# Designing a nanobody against a Rho RNA-binding domain

The target is a Rho RNA-BD domain-containing protein from Alphaproteobacteria.

Target sequence: MNLQELKQKSPSELISQAEKLGIKNPSTLRKQEILFSILKKLADKNEQITGGGVLEVLQDGFGFLRAIESNYLPGPDDIYVSPSQIRKFGLRTGDSVEGEIRAPKDAERYFALLKVSQINFETPEKARNLKKHLII

Starting nanobody, numbered sequentially: QVQLQESGGGLVQSGGSLRLSCAASRNISLFISMGWYRQAPGNQRELVASITLDGRTYYVDSVKGRFTISRDIAENTVYLQMNSLNPEDTAVYYCKGFQYLDDEDYDYWGKGTQVTVSS

The two are predicted to dock like this:
């Protein structure tokens, strides 16, 4: 299940999907609450959650994948990217990143990037090789 | 590395108010979230309230409308304003900061402050 695809669904589509998953009274929930409940049920079924966005690296060395639908401004659906992931994959502000994510824990309230699947629409291995050729 | 220190606990009458403070030894913007937990004798530690880096808040149902979490980034401090206290709020209250570094979660805990609400 891809986060960005799920976010594009209408409230009625999200309510219908939540009902199929056994979520109680989804029509009483805000869109963001419905979204989190669906993702939690999918995680309980051990289903992969994917997502992405455009990286903004912050001065403390971690980053967020920002969404186009928020005009790349900070938002609740942003995906946290650790400093080690940024270093490991040579990520920079402005890179488009896709991968496996986990839903936020209640106290965290942010999605987190678990694995990188694509950087600028290429695999991590191919993206590193492309950058080498451009730098030569 | 980061040290968290709670203050503001004590004894208060039912219906009273307290304000807890959590001073951090470093910039609190290093945490993607901060929060307050409590533990009553014989119970597990439970989340009471949290605040994210972008200012979103969460409260457990039993404290909604009575407790308010806030922060002062310039002072590196997180607060819990507790109003309309009742004896069931009696617990040790802990401040927590959360970072996600490398594929691991790092939780930083304070030492706790006792809150006692008498009838």
């Amino acid at each position: 299940m891809n986060l960005q695809e799920l976010k594009q669904k209408s409230p009625s589509e999200l309510i219908s999907q939540a009902e199929k998953l056994g979520i109680k009274n989804p029509s009483t929930l805000r869109k963001q609450e419905i979204l989190f409940s669906i993702l939690k049920k999918l995680a309980d079924k051990n289903e992969q959650i994917t997502g992405g966005g455009v990286l903004e690296v912050l001065q403390d060395g971690f980053g967020f994948l920002r969404a186009i639908e928020s005009n790349y401004l900070p938002g609740p659906d942003d995906i946290y990217v650790s400093p080690s992931q940024i270093r490991k994959f040579g990520l920079r502000t402005g890179d488009s990143v896709e991968g496996e994510i986990r839903a936020p824990k209640d106290a965290e309230r942010y999605f987190a990037l678990l694995k990188v699947s694509q950087i600028n629409f290429e695999t991590p291995e191919k993206a590193r090789n492309l950058k080498k050729h451009l730098i030569i | 590395q980061v040290q968290l220190q709670e203050s503001g606990g004590g004894l208060v009458q039912s219906g009273g108010s307290l304000r807890l403070s959590c001073a951090a030894s470093r910039n609190i913007s290093l945490f993607i979230s901060m929060g307050w937990y409590r533990q009553a004798p014989g119970n597990q530690r439970e989340l009471v309230a949290s605040i994210t880096l972008d200012g979103r808040t969460y409260y457990v149902d039993s404290v909604k409308g009575r407790f308010t979490i806030s922060r002062d980034i310039a002072e590196n401090t997180v607060y819990l304003q507790m109003n309309s206290l009742n004896p069931e709020d009696t617990a040790v209250y802990y401040c927590k900061g959360f970072q996600y570094l490398d594929d691991e979660d790092y939780d930083y805990w304070g030492k706790g402050t006792q809150v006692t609400v008498s009838s």

Every structure here, and every gain, loss or neutral effect, is a computational estimate rather than a measurement.

## Design 1

Q: What consequence does the binder mutation Y100→H have for predicted binding?

A: It weakens. In CDR3, Y100 rests against target Y80 and S82, and its backbone hydrogen-bonds to Y80. The smaller histidine may not sustain this arrangement, but the variant cannot be placed reliably, so its contacts are unknown.

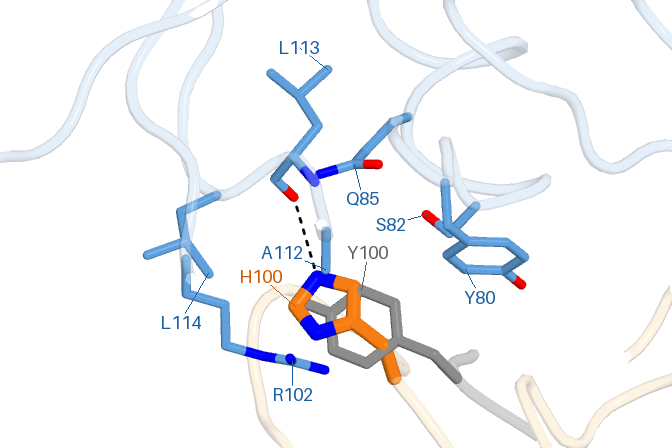
Y100→H near target Y80 and S82, with the old side chain gray, the new one orange and target residues blue. Only one of the repeated predictions is pictured each time, with dashes for its possible hydrogen bonds; the text goes by what most predictions agree on, which may be fewer bonds.

## Design 2

Q: What would you expect S29→T, R56→K and L101→I to do together?

A: Probably weaken binding. Originally, S29 in CDR1 grazes target D60 and F62, R56 in CDR2 touches target P76 and hydrogen-bonds to the R109 backbone, and L101 in CDR3 meets target P83. The mutations are conservative, yet the model finds no dependable placement, and none can be singled out.

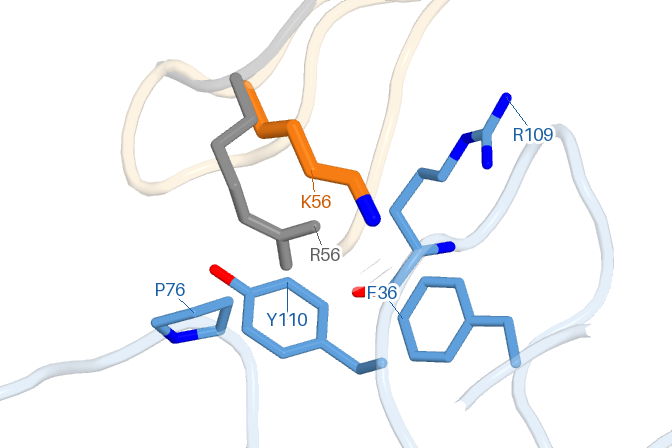
R56→K, overlaid on the earlier pose, near target P76, R109 and Y110.

## Design 3

Q: Is a variant with D54→E, Y100→H and L101→D expected to keep, gain or lose binding?

A: It is likely to gain, and becomes the baseline. In CDR2, E54 keeps the aspartate's hydrogen bonds to target Y110. Its longer side chain also reaches F64 and P74 and forms a salt bridge with R66, despite the nearby negative D78.

H100 still contacts target Y80, now touching A112 and hydrogen-bonding to the L113 backbone. D101 exchanges leucine's contact with target P83 for a hydrogen bond to S84, while binder D102 loses its own. Since Y100→H fares worse alone, its companions may compensate for it or help it settle.

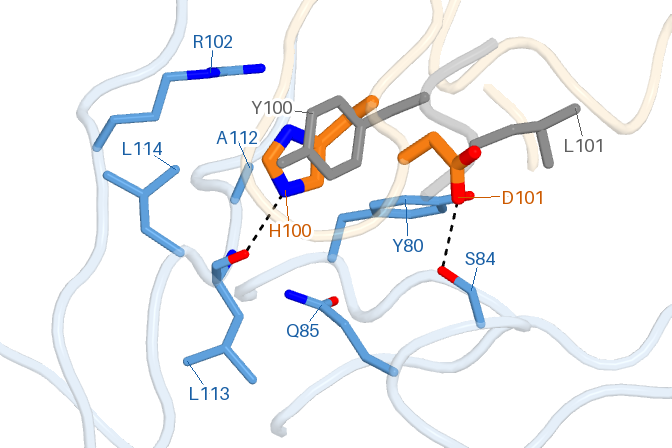
Y100→H and L101→D near target Y80, S84, A112 and L113.

## Design 4

Q: Is predicted binding gained or reduced with L53→M, E54→K and D103→S?

A: Reduced. M53 keeps leucine's contacts with target F62, F64 and Y80, and S103 still touches target L114. K54, however, loses the hydrogen bonds to target Y110 and puts a positive charge beside R66, where the salt bridge was. This reversal is the likeliest cause, though it is not tested alone.

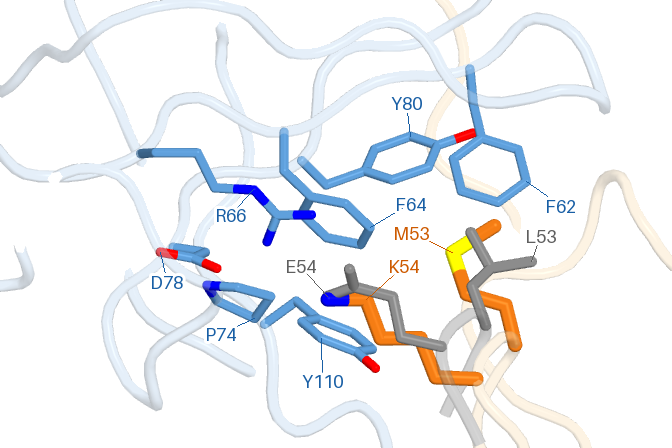
E54→K and L53→M near target F62, F64, R66 and Y110.

## Design 5

Q: Does Y58→D leave the target bound more firmly than the baseline does?

A: No, about as firmly in the prediction. Y58 in CDR2 has no stable contact in this baseline, whereas D58 forms a salt bridge with target R109. Binder R56 also comes close to that like-charged arginine, and binder L53 loses target F64, which may offset the gain. The baseline stays.

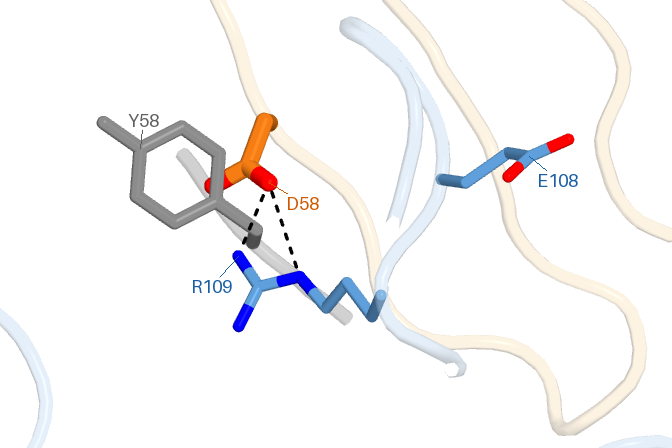
Y58→D near target E108 and R109.

## Design 6

Q: Does R56→K on its own reduce affinity?

A: No, predicted affinity seems steady. R56 now only brushes target G75, P76 and Y110, and lysine makes no lasting contact, so there appears little to lose. The baseline keeps arginine.

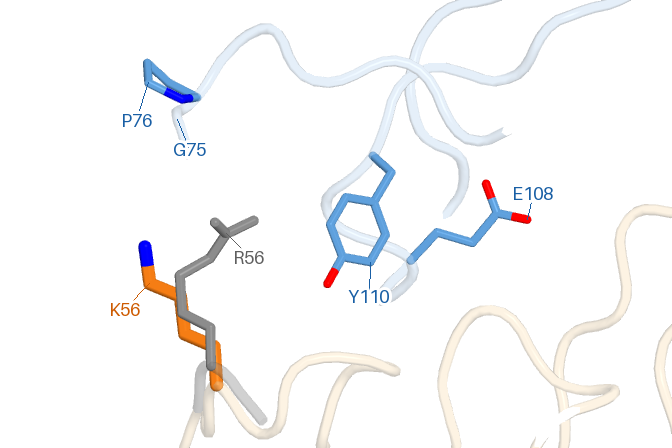
R56→K near target G75, P76 and Y110.

## Design 7

Q: What does L53→I do to modelled binding?

A: Binding strengthens, and this becomes the baseline. Both side chains lie against target F62 and F64, but isoleucine trades Y80 for Y110. Binder E54 also settles against Y110, while losing its backbone hydrogen bond there and its contact with P74. Isoleucine branches closer to the backbone, a shape that may fit this aromatic patch better.

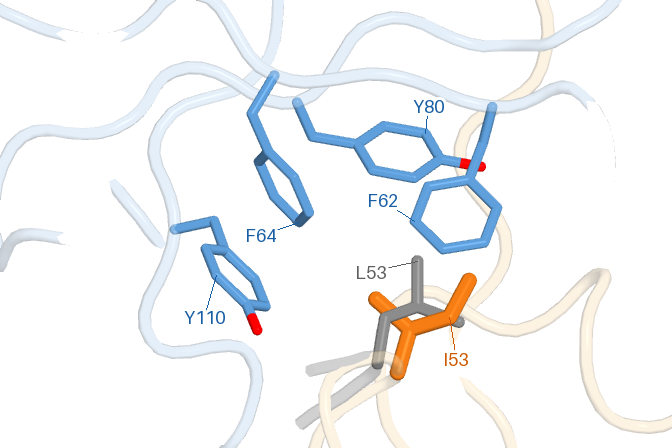
L53→I among target F62, F64, Y80 and Y110.

## Design 8

Q: What would you expect from combining S33→N, Y58→E and D102→E?

A: Probably weaker binding. In CDR1, N33 keeps serine's hydrogen bond to the target A107 backbone but loses contact with E108. E58 gives up the tyrosine's contact with target R109, present in this baseline. E102 preserves the salt bridge to target K88, but of the backbone hydrogen bonds to S82, S84 and Q85, only the first survives. These losses may add up, and their shares cannot be separated.

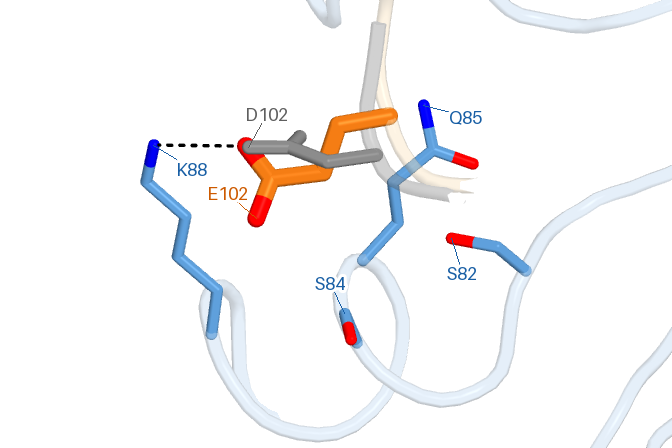
D102→E near target S82, S84, Q85 and K88.

## Design 9

Q: Should R56→T, D101→L and D102→L together keep, gain or lose binding?

A: They are predicted to lose some. T56 drops the arginine's faint contacts. L101 cannot hydrogen-bond to target S84 as aspartate does. L102 keeps its backbone hydrogen bonds and lies against target K88, but forms no salt bridge. Two greasy side chains probably suit this polar stretch poorly, although either might account for the loss.

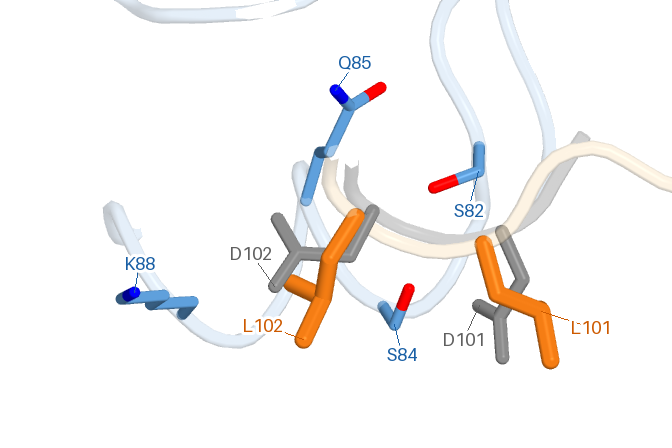
D101→L and D102→L near target S82, S84, Q85 and K88.

## Design 10

Q: Is binding gained or reduced with L30→F?

A: Reduced, according to the model. L30 in CDR1 just grazes target Y80, and phenylalanine finds no stable partner. Elsewhere, binder D102 loses its bonds to target Q85 and K88. The bulkier ring may shift the loops, but the local contacts do not explain the result.

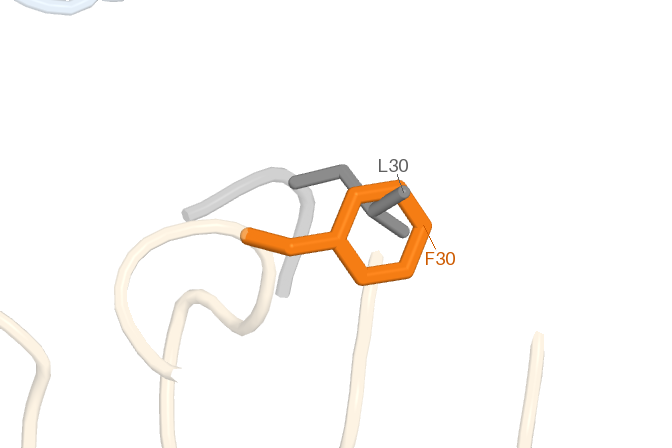
L30→F, with no target residue close enough to draw.

## Design 11

Q: Does S33→F make the binder hold the target more firmly?

A: Yes, it is predicted to, and this becomes the baseline. Serine hydrogen-bonds to the target A107 backbone and touches E108. Phenylalanine gives up that bond but spreads across D106, A107 and E108, and binder K96 gains a salt bridge to D106. Broader coverage of this loop, with the new charge pair, seems to outweigh the lost bond.

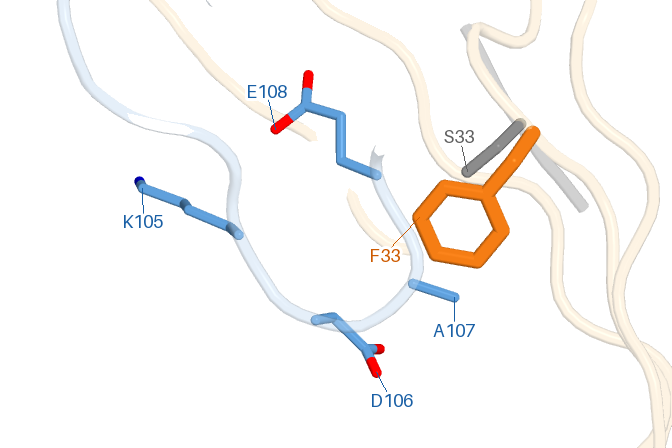
S33→F beside target D106, A107 and E108.

## Design 12

Q: Does E104→K reduce affinity?

A: No, computed affinity stays about level. Neither side chain makes a lasting target contact from this CDR3 position, which probably explains why reversing the charge matters so little. The baseline keeps glutamate.

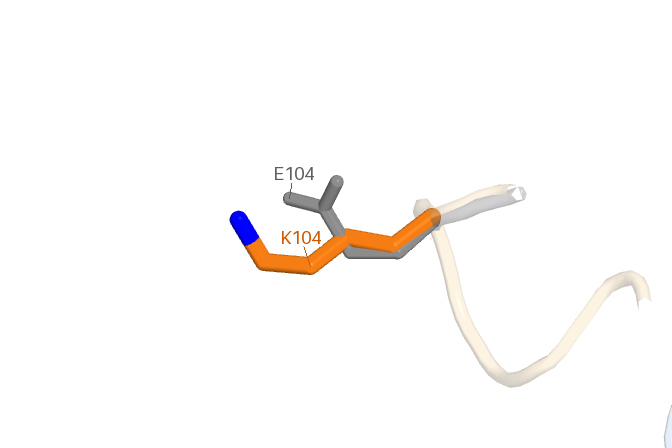
E104→K, with no target residue within drawing range.

## Design 13

Q: What consequence does D102→G have for binding?

A: Essentially none is predicted, and the baseline stands. Glycine loses the salt bridge to target K88 and the backbone hydrogen bond to S84, but keeps those to S82 and Q85. The backbone may matter more here than the charge.

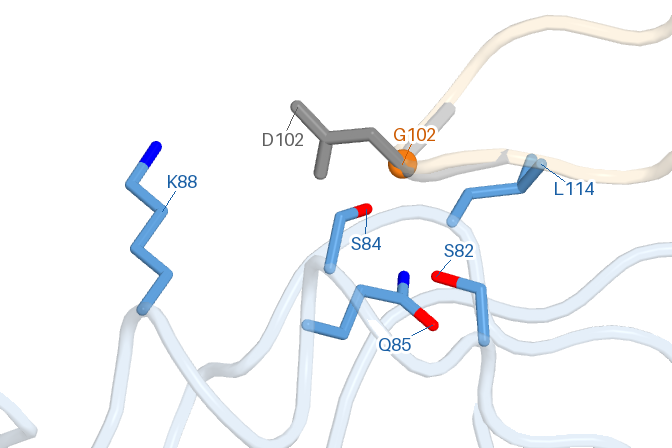
D102→G near target S82, S84, Q85 and K88.

## Design 14

Q: What would you expect D102→N to do, if anything?

A: Probably nothing, so aspartate stays. Asparagine is similar in size but neutral. Like glycine, it keeps the backbone bonds to target S82 and Q85 without the K88 salt bridge, again suggesting that this charge pair is dispensable.

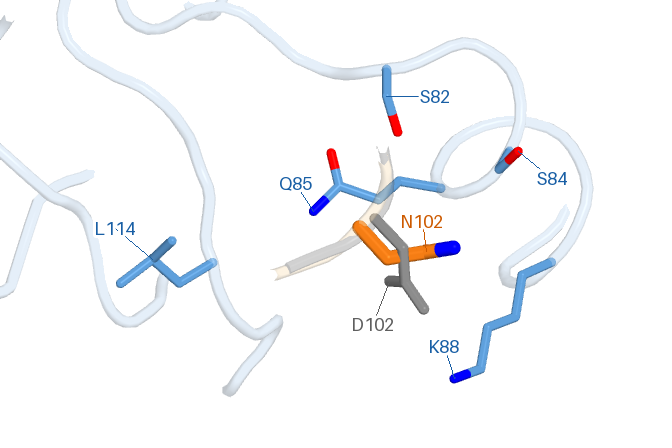
D102→N near target S82, S84, Q85 and K88.

## Design 15

Q: Is D101→L alone expected to keep, gain or lose binding?

A: It is expected to lose a great deal. Aspartate's hydrogen bond to target S84 gives way to glancing contacts with S82 and S84. Neighboring binder D102 also loses its backbone bonds to target S82 and Q85 and its salt bridge to K88. D101 therefore seems to hold this part of CDR3 in place.

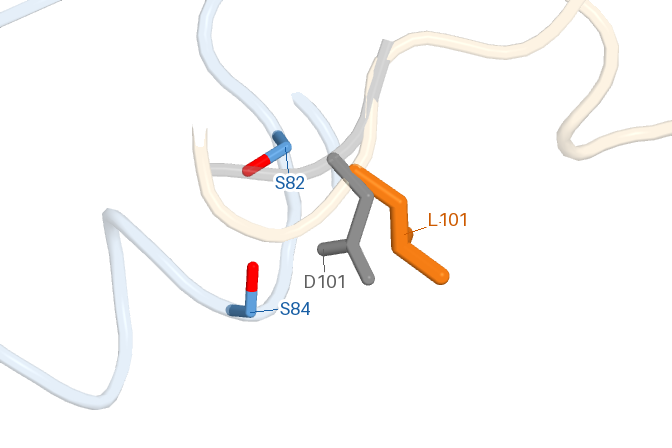
D101→L beside target S82 and S84.

## What the target wants

The best overall is design 11, carrying S33→F, L53→I, D54→E, Y100→H and L101→D. Its predicted binding is far better than the start's, with moderate confidence in the modelled interface.

Final sequence: QVQLQESGGGLVQSGGSLRLSCAASRNISLFIFMGWYRQAPGNQRELVASITIEGRTYYVDSVKGRFTISRDIAENTVYLQMNSLNPEDTAVYYCKGFQHDDDEDYDYWGKGTQVTVSS

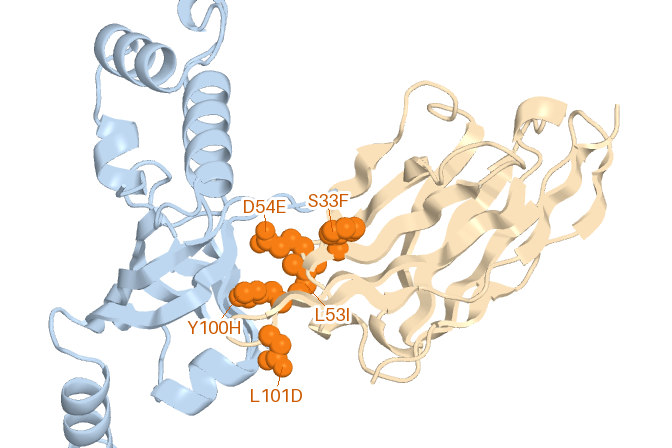
The final complex, with the target pale blue, the binder pale orange and the changed side chains as orange spheres.

The predictions favor isoleucine at binder position 53, against target F62, F64 and Y110, and an aromatic ring at 33, over the target's D106–E108 loop. They favor aspartate at 101 to hydrogen-bond with target S84. Glutamate at 54, paired with target R66, and histidine at 100, against target Y80, belong to the best design, though neither is shown to help alone.

Binder positions 56, 58 and 104 tolerate the single mutations tried, and 102 accepts glycine or asparagine, which keep its backbone bonds to target S82 and Q85. The predictions argue against leucine at 101 in this setting, phenylalanine at 30, histidine at 100 without its accompanying mutations and, less certainly, a positive charge at 54.